Side-chain swaps in a nanobody against a Providencia winged helix-turn-helix protein

The target was a winged helix-turn-helix domain-containing protein from Providencia.

Target sequence: MTDLPTVQNLMDNIDYNEKESMILLSGNVVYNPLKRTLSREKNVVNLSENESCLLKLLLIKTNSKREVMYEIWEKRGTIVTESSYYKLVRQLRQSFKKVDSMKI

Starting nanobody, numbered sequentially: QVQLVESGGGLVQAEGSLRLSCLVSGDIDDDHTMGWYRQAPGKQREFVARITPFGIAVYADSVRGRFTISKDNSKKTLYLQMGSLQPEDTAVYYCRLDFDGSYWGQGTQVTVSS

Co-folded model of the target and the binder:
């Protein structure tokens, strides 16, 4: 029984037409899901469509590898292997490293 | 097979601190979300914190600012640093891993006395 504990308003407030949603993440990184960007201080990193989708999924709730693959690819009719999951995770990790040049 | 073993629970006075540890064993990489849940007697298991493979932490509102989740991939250990503990934090704390399915530890008891 897995519930979304705290970020209900982040995803339920998708009425975006006239304003941007900004989500403050740990490490003072700001995520803009509508523009698909990560920013910190003067650094801005663009995220791919899939990177942004992955980040939203993991912010909202826990997801197994199978659940991520379903939500990002299989639900949209694309059949992928686990290598796609790992490649996407590494891409997003690199995006976070780019926006935060000195984090471990 | 993947196993999770929690430790670090115990009895502590209100306003005290504890650090929980969760050792991950088995043939598994670090590209998965891990987290902590807790269950008080007679209540449903509730989310406490999780950390994504990118190092992003998400907290339940009830613990934000008091608890810190972190992971040391070299030691395959997930941590929960708990500060400013209150009697309402009394629960069994469970480690969770999202891999090819959901994995849970056996839990560690945290008891906060007034």
């Amino acid at each position: 029984m897995t519930d979304l504990p705290t970020v209900q308003n982040l995803m339920d407030n998708i009425d975006y037409n006239e304003k941007e949603s900004m989500i403050l993440l740990s490490g003072n990184v700001v995520y803009n899901p509508l523009k698909r960007t990560l920013s910190r201080e003067k650094n801005v990193v663009n995220l791919s469509e899939n990177e942004s989708c992955l980040l939203k999924l993991l912010l909202i709730k826990t997801n197994s590898k199978r659940e991520v693959m379903y939500e990002i690819w299989e639900k949209r009719g694309t059949i992928v292997t686990e290598s796609s999951y790992y490649k996407l995770v590494r891409q997003l990790r690199q995006s976070f490293k780019k926006v935060d040049s000195m984090k471990i | 097979q993947v196993q999770l073993v929690e430790s670090g629970g115990g009895l502590v006075q209100a306003e005290g601190s504890l650090r929980l540890s969760c050792l991950v064993s088995g043939d598994i990489d670090d590209d998965h979300t891990m987290g902590w849940y807790r269950q008080a007697p007679g209540k449903q298991r509730e989310f406490v914190a999780r950390i994504t493979p990118f190092g992003i932490a998400v907290y339940a509102d009830s613990v934000r600012g008091r608890f810190t989740i972190s992971k040391d991939n070299s030691k395959k250990t997930l941590y929960l640093q708990m500060g400013s503990l209150q009697p309402e934090d009394t629960a069994v704390y469970y480690c969770r891993l999202d891999f090819d399915g959901s994995y849970w530890g056996q839990g560690t008891q945290v008891t906060v006395s007034s």

All structures and binding outcomes described here were computed by a model, and none was measured.

1. The first mutant combined T33I in CDR1 with P53D in CDR2. Thr33 had grazed target Leu58, while Pro53 lay against target Val89 and hydrogen-bonded through its backbone to Arg93. The pair ranked far worse than the start. The pose shifted, with Ile33 meeting Leu58 and Val89 and Asp53 scarcely reaching Arg93. A charge may suit this hydrophobic patch poorly, although neither swap was isolated.

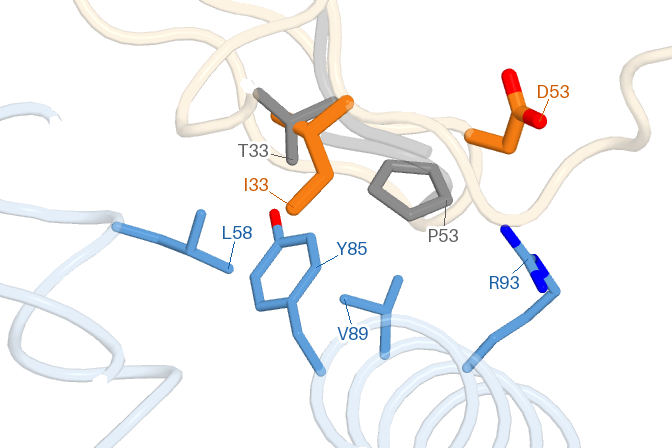
T33I and P53D near target Leu58, Val89 and Arg93, with the old binder overlaid on the new pose, old side chains gray, new ones orange and target residues blue. Here and below, any dashes link polar atoms that lie close in one sampled model; the text counts only contacts that most of the models share.

2. F99D replaced a CDR3 residue whose backbone hydrogen-bonded to that of target Lys65. It was predicted to be deleterious. Asp99 kept the bond and added a salt bridge to Lys65, but binder Asp29 lost target Tyr86 and binder Asp100 approached the like-charged target Glu82. These costs probably outweighed the gain.

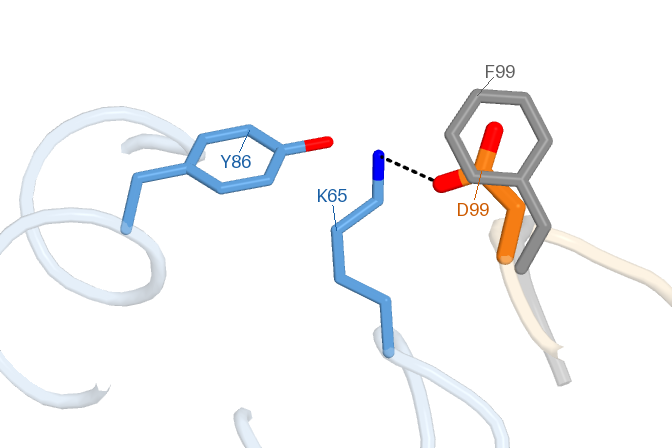
F99D with target Lys65 and Tyr86.

3. F54L changed the CDR2 residue nestled among target Leu54, Leu58, Val89, Leu92, Arg93 and Phe96. The swap was predicted to be neutral and was not kept. Leucine retained all but Leu54 and Val89, suggesting that this largely hydrophobic pocket did not require an aromatic ring.

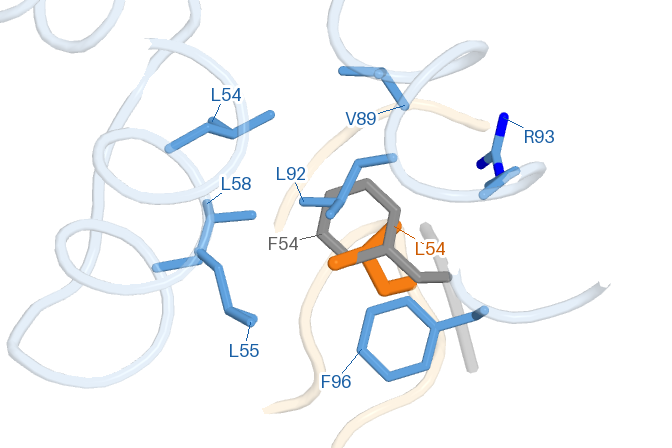
F54L among target Leu58, Leu92, Arg93 and Phe96.

4. G101R altered a CDR3 glycine that brushed target Ser64. This mutant ranked worse. Arginine found no lasting partner, and binder His32 and Pro53 lost contacts, perhaps because the loop depended on glycine's flexibility.

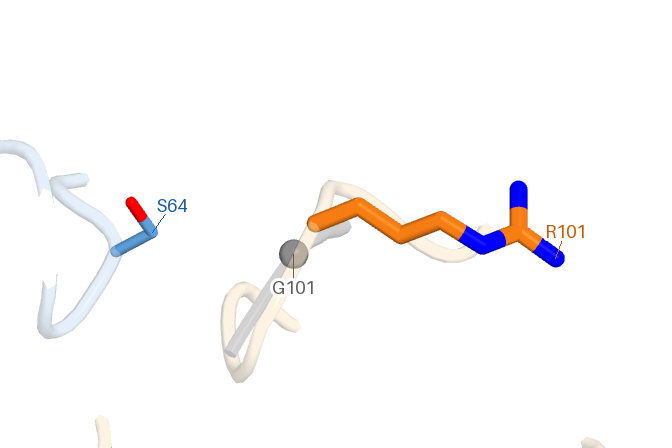
G101R with target Ser64.

5. H32F replaced a CDR1 histidine that rested against target Lys65, Tyr85 and Tyr86 and hydrogen-bonded to Tyr85. The ranking was essentially unchanged, so histidine stayed. Phenylalanine touched the same residues without the hydrogen bond, which therefore seemed dispensable.

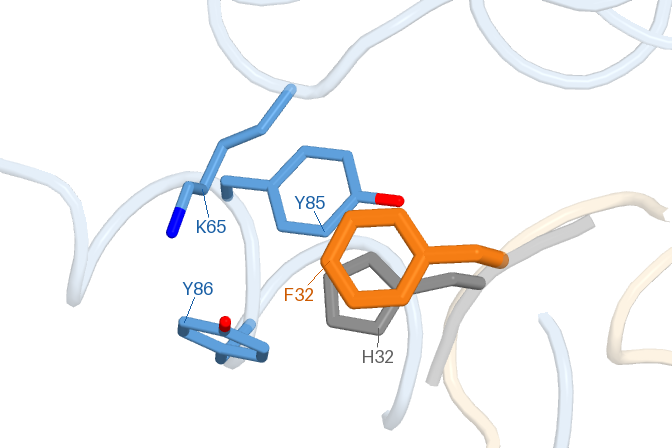
H32F beside target Lys65, Tyr85 and Tyr86.

6. R50L and Y59V were made together in CDR2. Arg50 had hydrogen-bonded to the backbone of target Leu58, Leu59 and Ile60 and leaned on Lys61, whereas Tyr59 had no stable contact. The mutant was far inferior by the score and could not be placed reliably on the target. Leucine's side chain cannot donate hydrogen bonds, a plausible cause, though Y59V may have contributed.

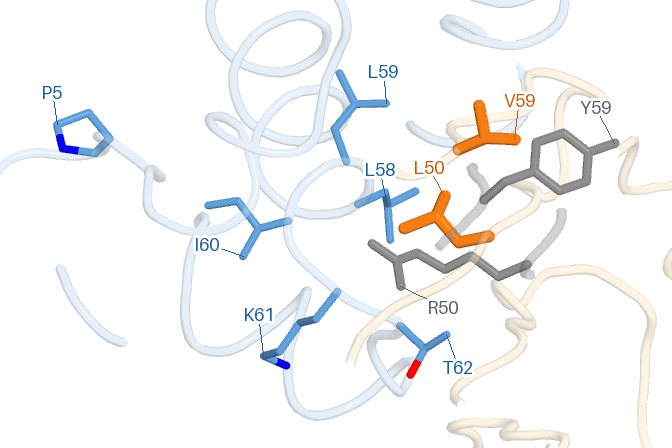
R50L and Y59V, with target Leu58, Leu59, Ile60 and Lys61.

7. R50Y, I56V and V58L changed the same arginine and two CDR2 residues, Ile56 against target Leu25 and Phe96, and Val58 against target Leu59. Together they were computed to be strongly unfavorable. Val56 kept its partners and binder Leu58 added target Val7, but Tyr50 bonded only to the backbone of target Leu58. A hydroxyl probably could not replace arginine's spread of donors at this helix end, although the swaps were not separated.

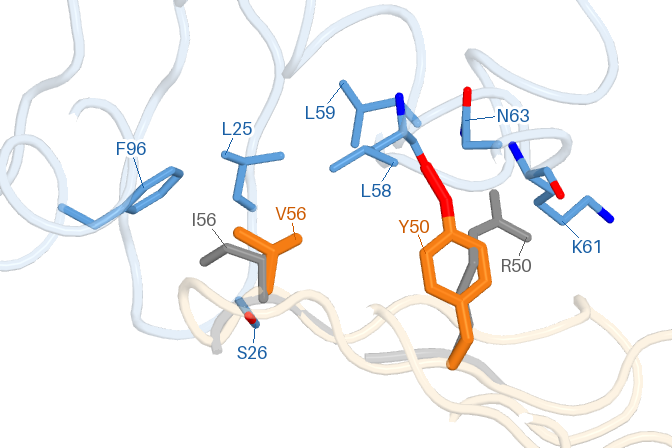
R50Y and I56V, with target Leu25, Leu58, Leu59 and Phe96.

8. P53F alone replaced the proline beside target Val89 and Arg93. It ranked far worse. Phenylalanine contacted target Leu58 and Val89, but the backbone bond to Arg93 disappeared and CDR1 loosened from target Tyr85 and Tyr86. Proline's compact, rigid ring may have held the loop in a shape that fitted.

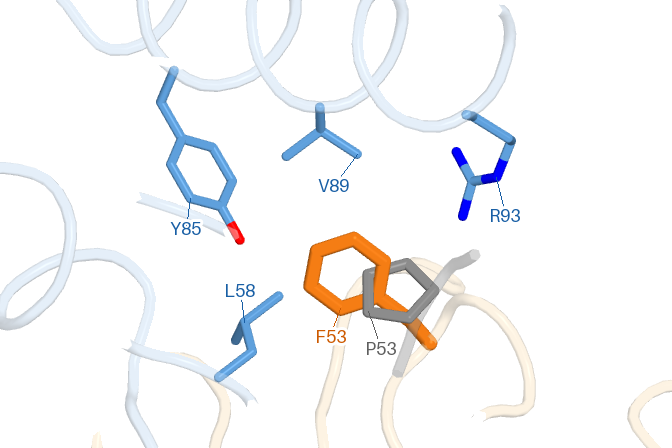
P53F near target Leu58, Val89 and Arg93.

9. D31V, A57L and F99Y spanned all three CDRs. Asp31 had touched target Tyr86 and Val89, formed a salt bridge with Arg93 and bonded through its backbone to Tyr85. Ala57 and Phe99 made backbone bonds to target Ser26 and Lys65, respectively. The mutant ranked better and became the current lead. Val31 lay against Tyr85, Tyr86 and Val89, while binder Asp30 took over the salt bridge and His32 left the tyrosines. Leu57 and Tyr99 preserved their backbone bonds, and Leu57 also nestled against Ser26. Nonpolar cover with the charge pair retained may explain the gain, but no swap could be credited individually.

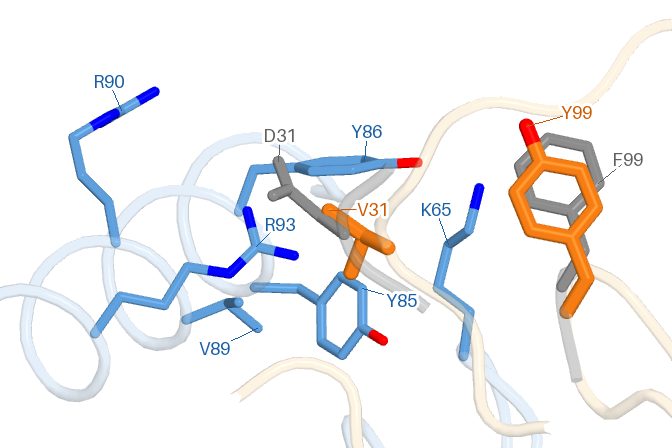
D31V and F99Y, with target Lys65, Tyr85, Tyr86, Val89 and Arg93.

10. V31L, P53L and L57A altered the valine on target Tyr85, Tyr86 and Val89, the proline now against target Leu58, and the leucine at target Ser26. The combination was predicted to be highly deleterious. Leu31 touched only Arg93, Ala57 hardly reached Ser26, and binder Asp29 lost Tyr86. Leu53 kept the backbone bond to Arg93 and added Val89, so the failure could not be assigned simply to losing that bond.

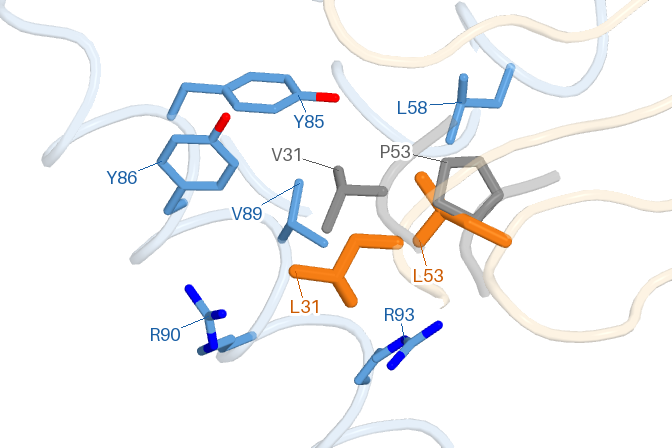
V31L and P53L, with target Leu58, Tyr86, Val89 and Arg93.

11. P53D and L57N replaced the proline contacting target Leu58 and Arg93 and the leucine bonded to target Ser26. By the score, this mutant was much inferior to the current lead. The pose moved, Asp53 had no persistent partner and Asn57 only skimmed Ser26. Both mutants carrying Asp53 had shifted, suggesting that it disturbed the seating of CDR2.

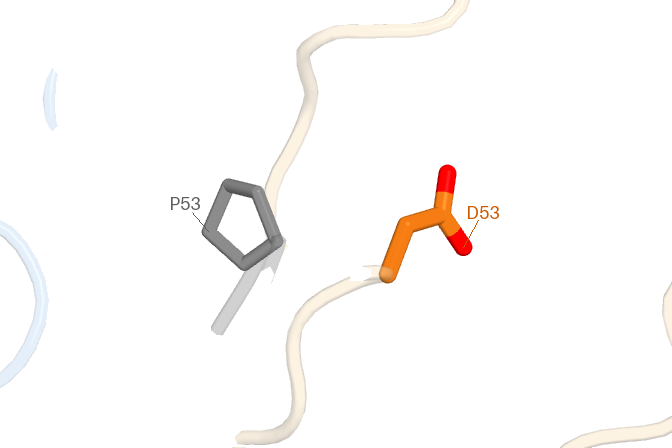
P53D, with the old binder overlaid on the new pose and no target residue near enough to draw.

12. L57Y, D98L and D100S came together. Leu57 had engaged target Ser26, and Asp100 had grazed target Ser64. Asp98, in CDR3, hydrogen-bonded to target Thr62 and touched Asn63, close to the like-charged Glu67. The mutant ranked far worse, and its placement was too uncertain to read contacts. Losing a polar partner for Thr62 was one possible cause.

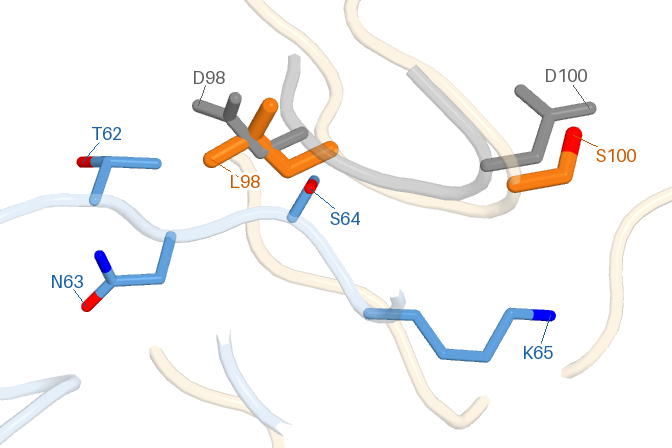
D98L and D100S, with target Thr62, Asn63, Ser64 and Lys65.

13. V58I enlarged a binder residue that now touched only target Val7. The swap was computed to be favorable and joined the current lead. Isoleucine reached both Val7 and target Leu59, and binder Arg50 regained its bond to the backbone of target Leu58. The extra carbon apparently filled space between hydrophobic side chains.

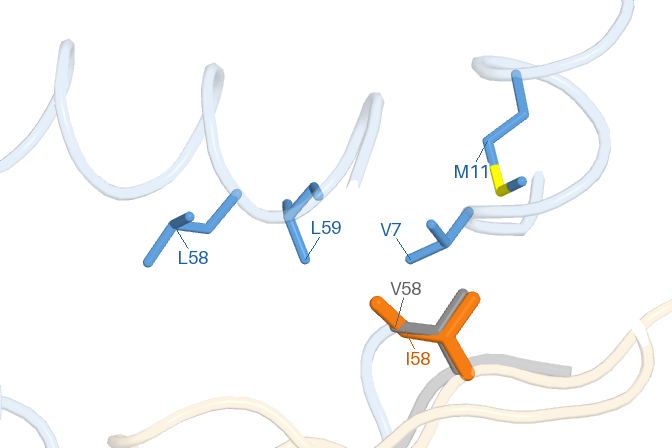
V58I with target Val7, Met11, Leu58 and Leu59.

14. F54L was paired with G55D, changing the phenylalanine in the target's hydrophobic pocket and a glycine that brushed target Ser26. The mutant was superior by the score, and both swaps were carried forward. Binder Leu54 contacted target Leu58, Leu92, Arg93 and Phe96, Asp55 remained marginal, and binder Ile56 moved from target Leu25 to Leu59. These contacts did not clearly explain the gain. F54L alone had been neutral, but in an earlier background, so Asp55 could not be given the credit.

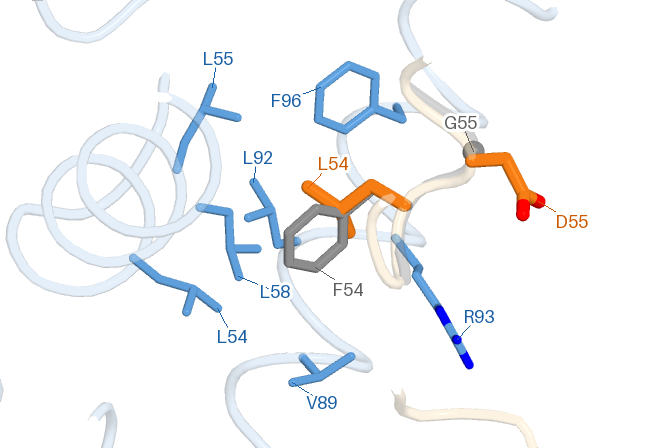
F54L and G55D, with target Leu58, Leu92, Arg93 and Phe96.

15. I56V shortened the residue lying against target Leu59 and Phe96. It ranked about level with the current lead and was not adopted. Valine kept only Phe96, implying that the Leu59 contact added little from this position.

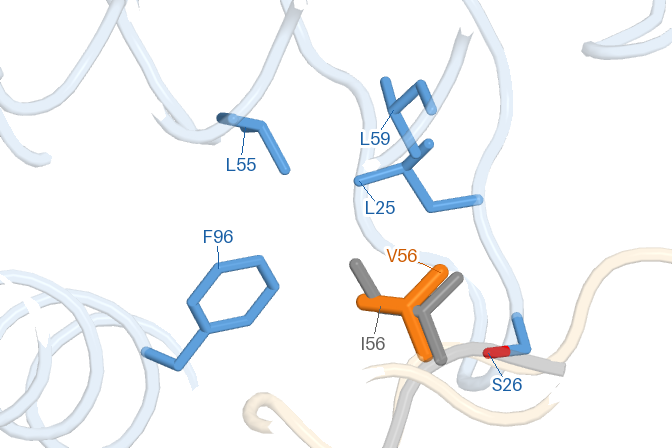
I56V with target Leu59 and Phe96.

16. D30L replaced the CDR1 aspartate that held target Arg93 by a salt bridge and a backbone bond. The swap was predicted to be severely deleterious. Leucine made no sustained contact, binder Asp29 lost target Tyr86, and Val31 lost target Tyr85. The charge pair had probably anchored the whole loop.

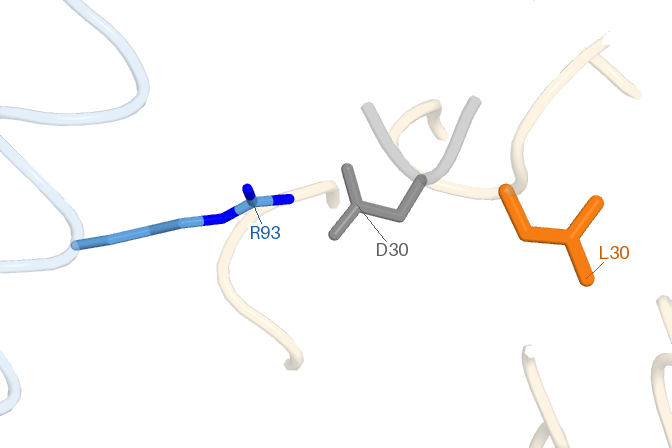
D30L with target Arg93.

17. R50L was combined with Y99D. Arg50 had bonded to the backbone of target Leu58 and Leu59 and touched Lys61 and Thr62, while Tyr99 made the backbone bond to target Lys65. The mutant ranked far worse. Leu50 merely grazed Thr62, and Asp99 again formed a salt bridge with Lys65 as binder Asp29 lost target Tyr86. Both swaps probably contributed.

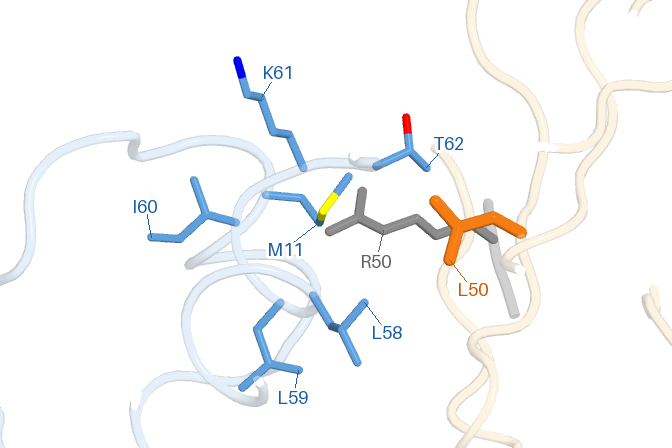
R50L with target Leu58, Leu59, Lys61 and Thr62.

The best design overall was mutant 14, carrying D31V, F54L, G55D, A57L, V58I and F99Y. It ranked far better than the start, and its interface was predicted with confidence.

Final sequence: QVQLVESGGGLVQAEGSLRLSCLVSGDIDDVHTMGWYRQAPGKQREFVARITPLDILIYADSVRGRFTISKDNSKKTLYLQMGSLQPEDTAVYYCRLDYDGSYWGQGTQVTVSS

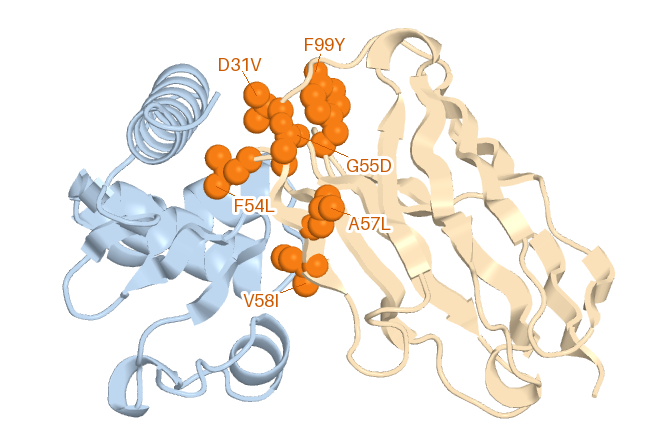
The final complex, with the target pale blue, the binder pale orange and side chains differing from the start as orange spheres.

The predictions favored hydrophobic side chains across the middle of the site: leucine or phenylalanine at binder position 54 for the pocket of target Leu58, Leu92 and Phe96, isoleucine or valine at 56, and isoleucine at 58 between target Val7 and Leu59. Val31 on the target's tyrosines and Leu57 at target Ser26 were supported only as part of a combination.

Around this core, the predictions favored Asp30 against target Arg93, Asp29 on target Tyr86, Arg50 bonding to the backbone of target Leu58 and Leu59, and proline at 53. CDR3 retained Asp98 at target Thr62 and an aromatic residue at 99, whose backbone paired with target Lys65. The changes to avoid were removing the charge at 30, introducing aspartate at 99 or arginine at 101, and replacing Arg50 or Pro53, although Arg50 was only ever changed alongside other residues.